Fitting a minibinder to a CBS domain-containing protein

A protein surface that mixes hydrocarbon with charge poses an awkward problem: covering the greasy side chains pays, but stripping water from their charged neighbors costs energy. This site on a CBS domain-containing protein was such a surface, and the binder was a helical miniprotein of 66 residues. All structures and outcomes here are model predictions, untested by experiment.

Target sequence: MKVKDLPPGRLHSVDPRTSLADVARLMRRQDADSVAVMSEGRLVGIVTERDLVRAIADGVNPQQTGAEVIMSADPATVTADEDVDVVAVKMMALGIRHLPVVDDKGSPIGLLSAGDLIAVLERGRG

Starting binder: SETFRERVERLARLLPIMRAAERGGGEEYEEEYRRYLEQGGEPMTPEARRQLREEILEGLIELYYQ

The predicted pose of the binder on its target:
Amino acid sequence: MKVKDLPPGRLHSVDPRTSLADVARLMRRQDADSVAVMSEGRLVGIVTERDLVRAIADGVNPQQTGAEVIMSADPATVTADEDVDVVAVKMMALGIRHLPVVDDKGSPIGLLSAGDLIAVLERGRG
Amino acid sequence: SETFRERVERLARLLPIMRAAERGGGEEYEEEYRRYLEQGGEPMTPEARRQLREEILEGLIELYYQ
């Protein structure tokens, strides 16, 4: 089973100066647990719900702090042709729960989560 | 008792084989598999492959809830 065989998801993105408060509002509005950070059409980072929780715990001002301050910069990526088992092991090896899916030009076309893979792998047990 | 880190390290050793299979298998896959066996890897029988899938799922669940 390949990444391209998964149900299609929507890529949610923000610019680097989008406040953490606005990132959180976007996540709630779209029921998303992560967003891509895009600068001039290029993927520059990822912000997750866990990153926001950590920032709040650290006393960061969410109205005055941009996504670029807390994002995971220059993230590892996967392509639509990769096997989901490989992607799962890659997530575990890197200690990350979200991987952007990019096309052959490096442009992001989706965001894949560990939760998405768990759901697919559980359904395939049989 | 295996820790999460130890499971991940063991599963990550399979990445070269898994990636060679992604690229269409063939000579690259046979070479990676031979190297794996030479390093003491267990044969990848159909049962071992099913167990590997279960271990991947278990590890991913553990990562997700950390």

The binder's first helix lay across target Val86, Val89, Met92 and Ala93. Its third helix covered target Ala88, Met91, Leu117 and Ile118, and formed salt bridges to Asp85 and Arg125. Each round made substitutions in the working design, meaning the best binder so far.

One would expect the opening variant, Val8Lys + Glu54Lys, to bind more weakly than the starting design. In the first helix, Val8 had touched target Met92 and Ala93, whereas lysine reached only Met92. In the third, reversing the charge at 54 erased the salt bridge to target Arg125. Either loss could have mattered.

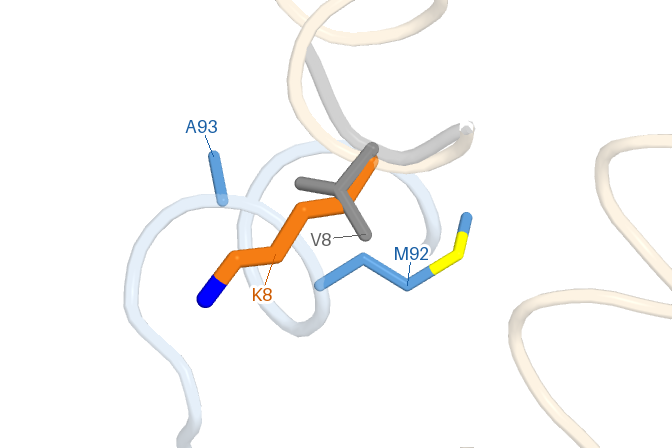
Val8Lys beside target Met92 and Ala93, with the old side chain gray, the new one orange and target residues blue. Throughout, dashed lines are the polar contacts of just the one model drawn; the text counts only contacts that most of the models share.

In simulations, Leu60Gln + Leu63Met bound far less favorably than the working design. Both positions sat in the third helix. Gln60 lost target Met91 and put a polar amide against Ala88, Leu117 and Ile118, probably a costly place to bury it. Met63 kept its backbone hydrogen bond to target Arg97 but no longer rested against that residue or Gly95.

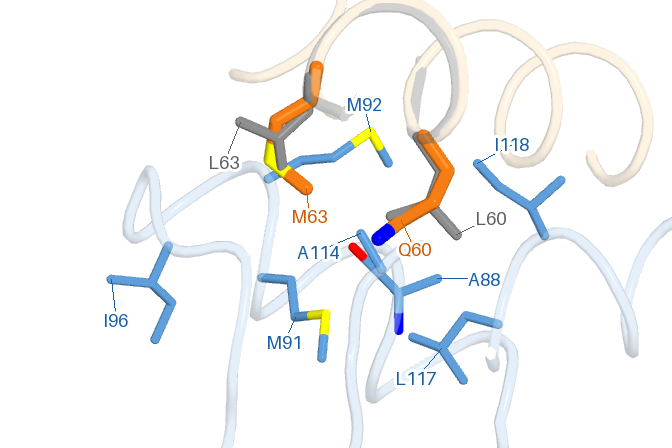
Leu60Gln + Leu63Met among target Ala88, Met91, Met92, Leu117 and Ile118.

The model said Arg53Val + Glu54Lys greatly weakened the interface. These third-helix neighbors had paired with target Asp85 and Arg125, respectively. No reliable bound arrangement emerged, plausibly because neither replacement could form the original salt bridge.

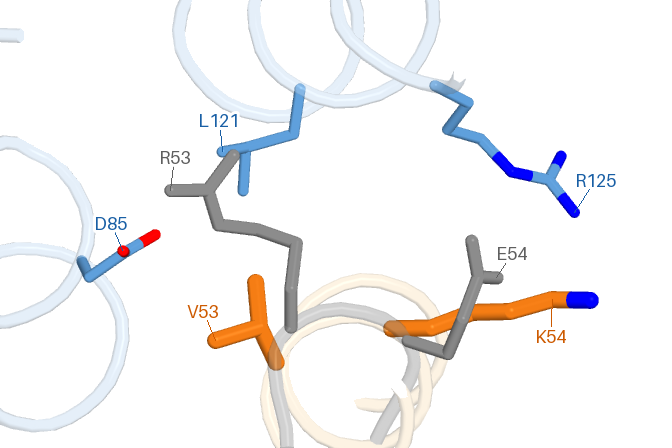
Arg53Val + Glu54Lys laid onto the earlier pose, with target Asp85, Leu121 and Arg125.

With Leu11Glu + Ala12Gly present, the binder's hold was predicted to loosen sharply. Leu11 had leaned on target Val89 and Met92, while Ala12 only grazed the surface. Neither replacement made lasting contact, and the binder shifted, pulling its Val8 and Leu15 off their partners. A charge facing hydrocarbon and a flexible glycine may both have unsettled the first helix.

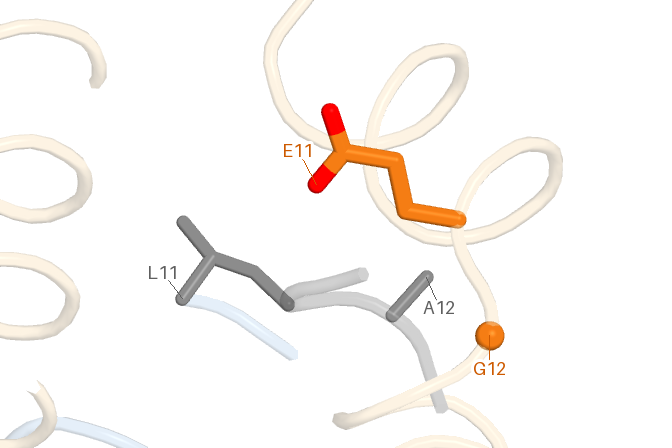
Leu11Glu + Ala12Gly, with the old binder laid onto the new pose.

Next came Leu60Phe + Gln66Glu, computed to be a much looser binder. Leu60 had nestled among the target's nonpolar side chains, and the terminal Gln66 had hydrogen bonded through its backbone to target Arg50 and Arg97. The variant could not be placed with confidence, so crowding by the phenyl ring is only a guess.

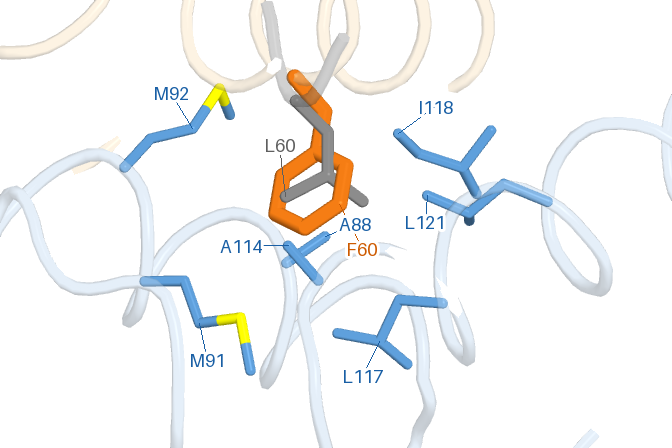
Leu60Phe among target Ala88, Met91, Leu117 and Ile118.

For Ile56Val + Gln66Glu, the predicted binding outlook was likely neutral. The shorter Val56, in the third helix, kept target Val89 but lost Asp85, while Glu66 traded its backbone hydrogen bonds for a salt bridge to target Arg97. The pair was not retained, but tolerance of Glu66 here pointed to Phe60 as the previous round's problem.

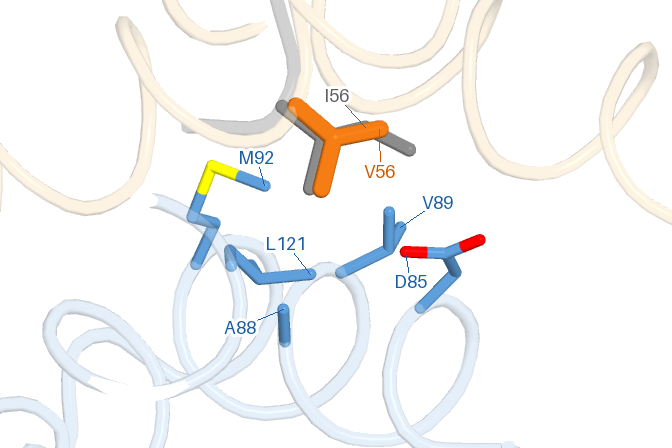
Ile56Val near target Asp85, Ala88 and Val89.

One would expect Glu22Gly + Gly59Ala to bind about as tightly as the working design. Glu22, in the first helix, had hydrogen bonded to the backbone of target Asp83 while sitting near the like charge of Glu82. Glycine gave up both and made a backbone hydrogen bond to target Lys2. In the third helix, Ala59 settled against target Met92, which Gly59 had hardly reached. Gains and losses may have cancelled, and the working design stayed unchanged.

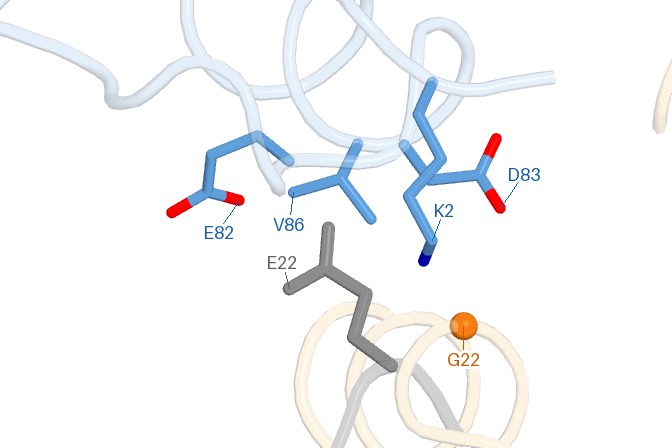
Glu22Gly with target Lys2, Glu82, Asp83 and Val86.

Simulated with the target, Glu22Arg + Gly59Phe bound far less favorably. A positive residue near target Glu82 and Asp83 looked chemically reasonable, but no trustworthy complex emerged. One possibility is that the space between binder position 59 and target Met92 could not comfortably take a ring.

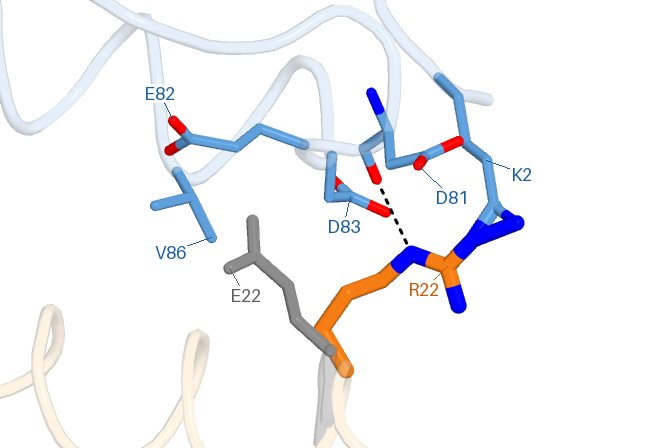
Glu22Arg near target Lys2, Asp81, Glu82 and Asp83.

According to the model, Glu22Lys + Gly59Phe severely weakened the interface. Lysine offered another way to complement target Glu82, yet the binder again found no dependable position. Both rounds combined Phe59 with a positive residue at 22, so they could not separate the two effects.

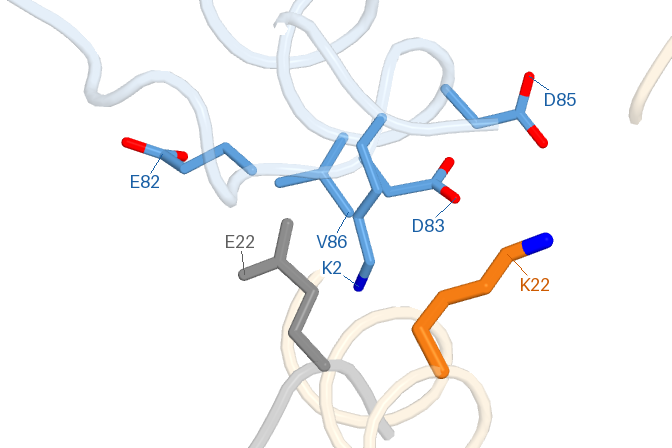
Glu22Lys near target Lys2, Glu82, Asp83 and Asp85.

Given Gly59Met + Leu60Asp, the binder's grip was expected to slacken greatly. There was no reliable structure to inspect, but aspartate in Leu60's place would bury a charge against target Ala88, Leu117 and Ile118. The long methionine beside target Met92 may have added strain.

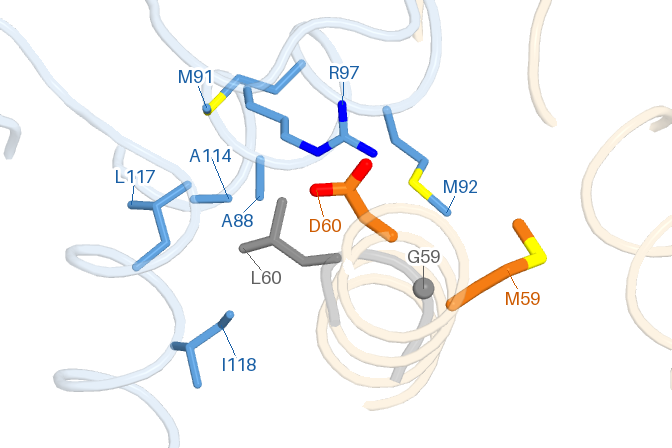
Gly59Met + Leu60Asp with target Ala88, Met91, Met92, Leu117 and Ile118.

The next round evaluated Leu15Glu + Glu22Gln, modelled as a looser binder. In the first helix, Leu15 had covered target Val89, whereas glutamate merely brushed Val86. Gln22 preserved the hydrogen bond to target Asp83 and removed the repulsion with Glu82, which made the lost leucine the likelier cause.

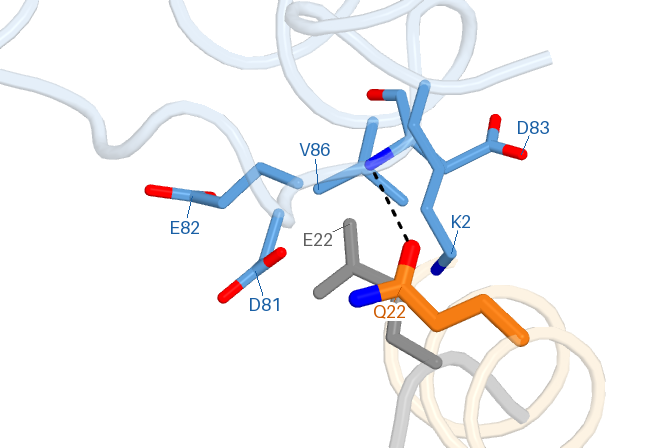
Glu22Gln beside target Glu82, Asp83 and Val86.

For Ile17Arg + Met18Arg, the computed outlook was strongly negative. Ile17 had made no persistent contact, but its first-helix neighbor Met18 had spanned target Asp85, Val86 and Val89. Neither arginine engaged the target, even with that aspartate in the area, so packing was apparently surrendered without a salt bridge in return.

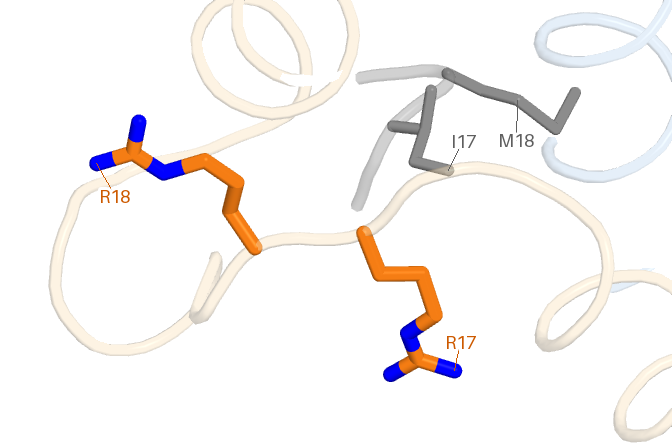
Ile17Arg + Met18Arg, with the old binder laid onto the new pose.

One would expect Met18Ser + Leu60His to bind much more weakly. The small serine lost methionine's contacts. His60 touched target Met91, Met92, Ala114 and Leu117 and hydrogen bonded to the backbone of Ala88, but it left Ile118 and the binder shifted. The new contacts may not have repaid the burial of a polar ring.

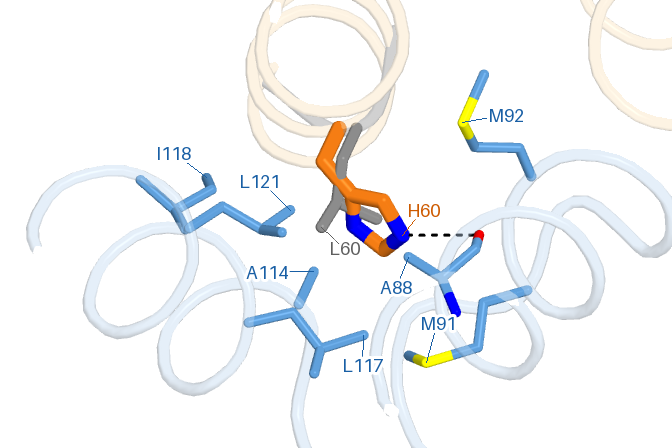
Leu60His among target Ala88, Met91, Met92, Ala114 and Leu117.

In simulations, Leu11Ile + Gly59Phe bound much less favorably. Ile11 kept target Met92 but lost Val89. Phe59 did lie against Met92, while binder Met18 came away from target Asp85 and Val86. Every pair containing a large residue at 59 had fared badly, suggesting a size limit, though none isolated it.

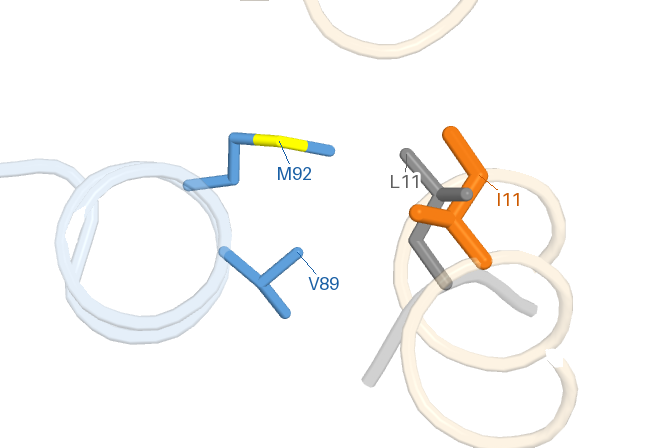
Leu11Ile beside target Val89 and Met92.

The model said Ile56Lys + Tyr64Met weakened the interface substantially. Lys56 left target Val89 and formed a salt bridge with Asp85, but binder Arg53 lost its own bridge to that residue, so the new pairing seemed only to replace an old one. Met64, in the third helix, kept the backbone hydrogen bond to target Arg50 while moving from Gly115 and Ile118 to Arg97 and Ala114.

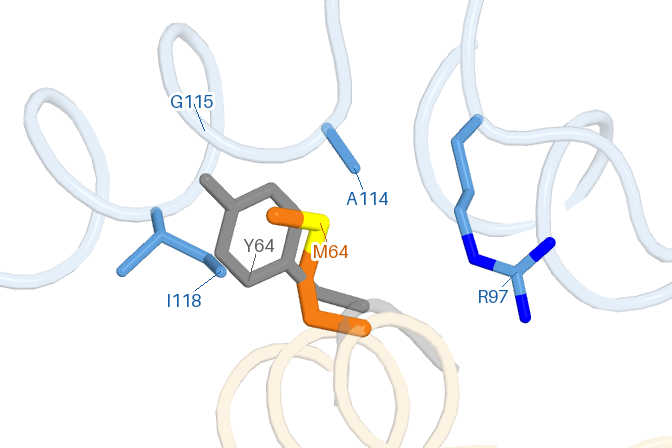
Tyr64Met with target Arg97, Ala114, Gly115 and Ile118.

With Arg19Gln + Gly59Ala present, the binder's hold was predicted to tighten, and this became the working design. Arg19, in the first helix, had bridged to target Glu82 but also sat near the positive Lys90. Glutamine had neither interaction and only skimmed target Asp83 and Val86. Ala59 again placed its methyl group on target Met92. Relieved repulsion and snugger packing may both have helped, although Ala59 had brought no net gain alongside Gly22.

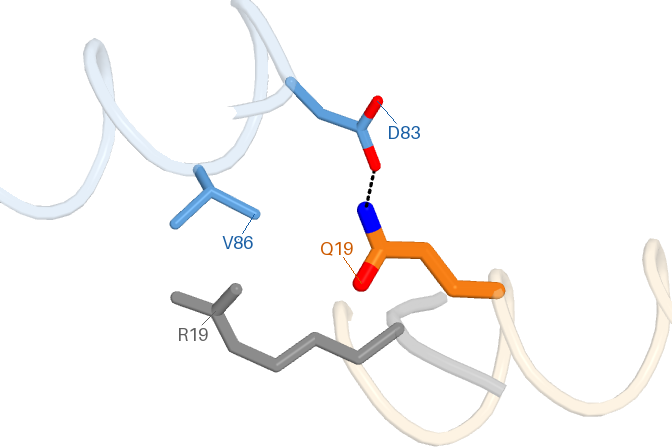
Arg19Gln near target Asp83 and Val86, with the old binder laid onto the new pose.

Leu15Asn + Leu57Glu was evaluated on this new background and computed to be a far looser binder. Leu15 had by now spread across target Asp85, Val86 and Val89, and asparagine retained only Val89. In the third helix, Glu57 lost leucine's contacts with target Ile118 and Glu122. It bridged to target Arg125, but binder Glu54 stopped doing so, apparently another exchange of partners at the expense of packing.

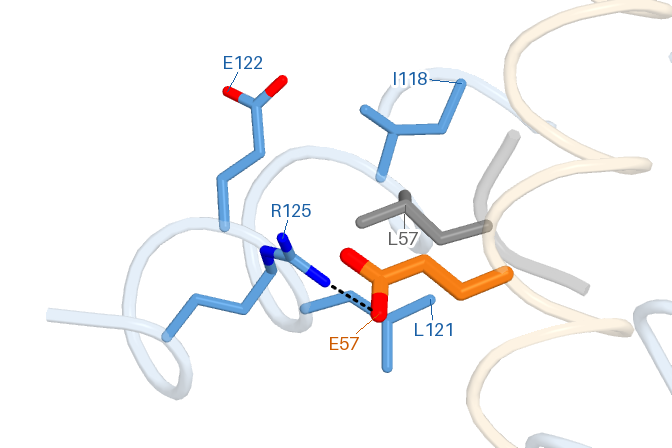
Leu57Glu with target Ile118, Leu121, Glu122 and Arg125.

For Leu60Val + Leu63Glu, the predicted outlook was strongly negative, with no convincing bound structure. Valine may have been too short to fill Leu60's place between target Ala88, Ala114, Leu117 and Ile118. Glutamate at 63, despite nearby target Arg97, would have put charge where leucine had covered Met91 and Met92.

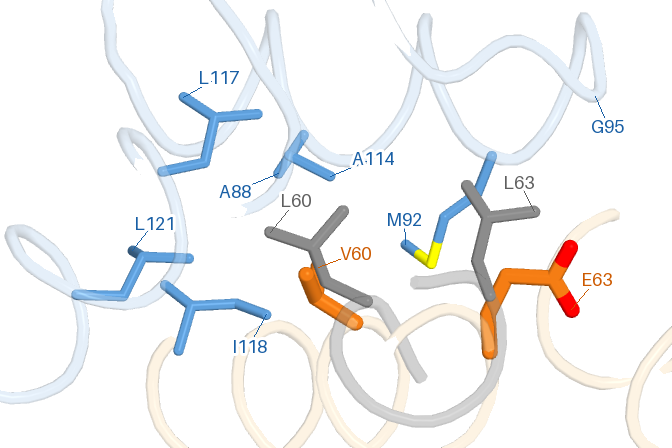
Leu60Val + Leu63Glu with target Ala88, Met92, Gly95, Leu117 and Ile118.

One would expect Leu63Phe + Tyr64Asn to bind more tightly than the working design, and both substitutions were kept. Phe63 preserved leucine's contacts with target Met91, Met92, Gly95 and Arg97 and reached Ile96 as well. Asn64 lost target Gly115 but retained Ala114, Ile118 and the backbone hydrogen bond to Arg50, while binder Gln66 lost its own bond to Arg50. The broader ring at 63 is a plausible explanation, although neither substitution was tried alone.

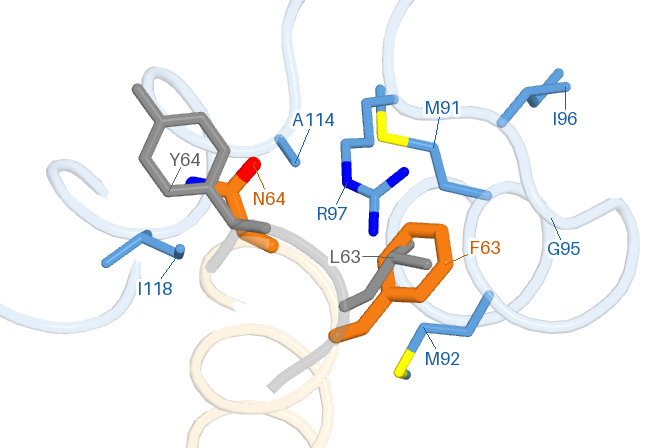
Leu63Phe + Tyr64Asn with target Met91, Met92, Gly95, Ile96, Arg97, Ala114 and Ile118.

The best design overall carried Arg19Gln + Gly59Ala + Leu63Phe + Tyr64Asn. It was predicted to bind better than the start, with a confidently modelled interface.

Final binder: SETFRERVERLARLLPIMQAAERGGGEEYEEEYRRYLEQGGEPMTPEARRQLREEILEALIEFNYQ

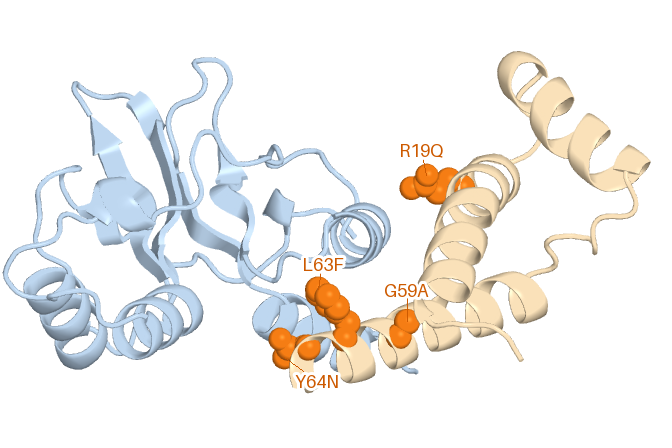
The final complex, with the target pale blue, the binder pale orange and the side chains that differ from the start shown as orange spheres.

The predictions favored a nonpolar core carried mainly by the binder's third helix. Leu60 belonged against target Ala88, Leu117 and Ile118, and every pair that replaced it fared far worse, whether the newcomer was larger, smaller, polar or charged. Around it, the preferred design had Ile56 or valine on target Val89, Leu57 and Ile61 on target Ile118, a small alanine at 59 facing target Met92, and phenylalanine at 63 reaching target Ile96. In the first helix, nonpolar Val8 and Leu15 covered target Met92 and Val89, respectively.

At the edges, the predictions favored keeping binder Arg53 and Glu54 paired with target Asp85 and Arg125, along with backbone hydrogen bonds from positions 63 and 64 to target Arg97 and Arg50. Neutral amides suited binder positions 19 and 64 in the combinations tried. Because substitutions always came in pairs, individual rules remain inferences, but the model argued against bulk at 59, polar or charged replacements for Leu11, Leu15 and Met18, and new salt bridges that sacrifice packing to claim a partner the binder already has.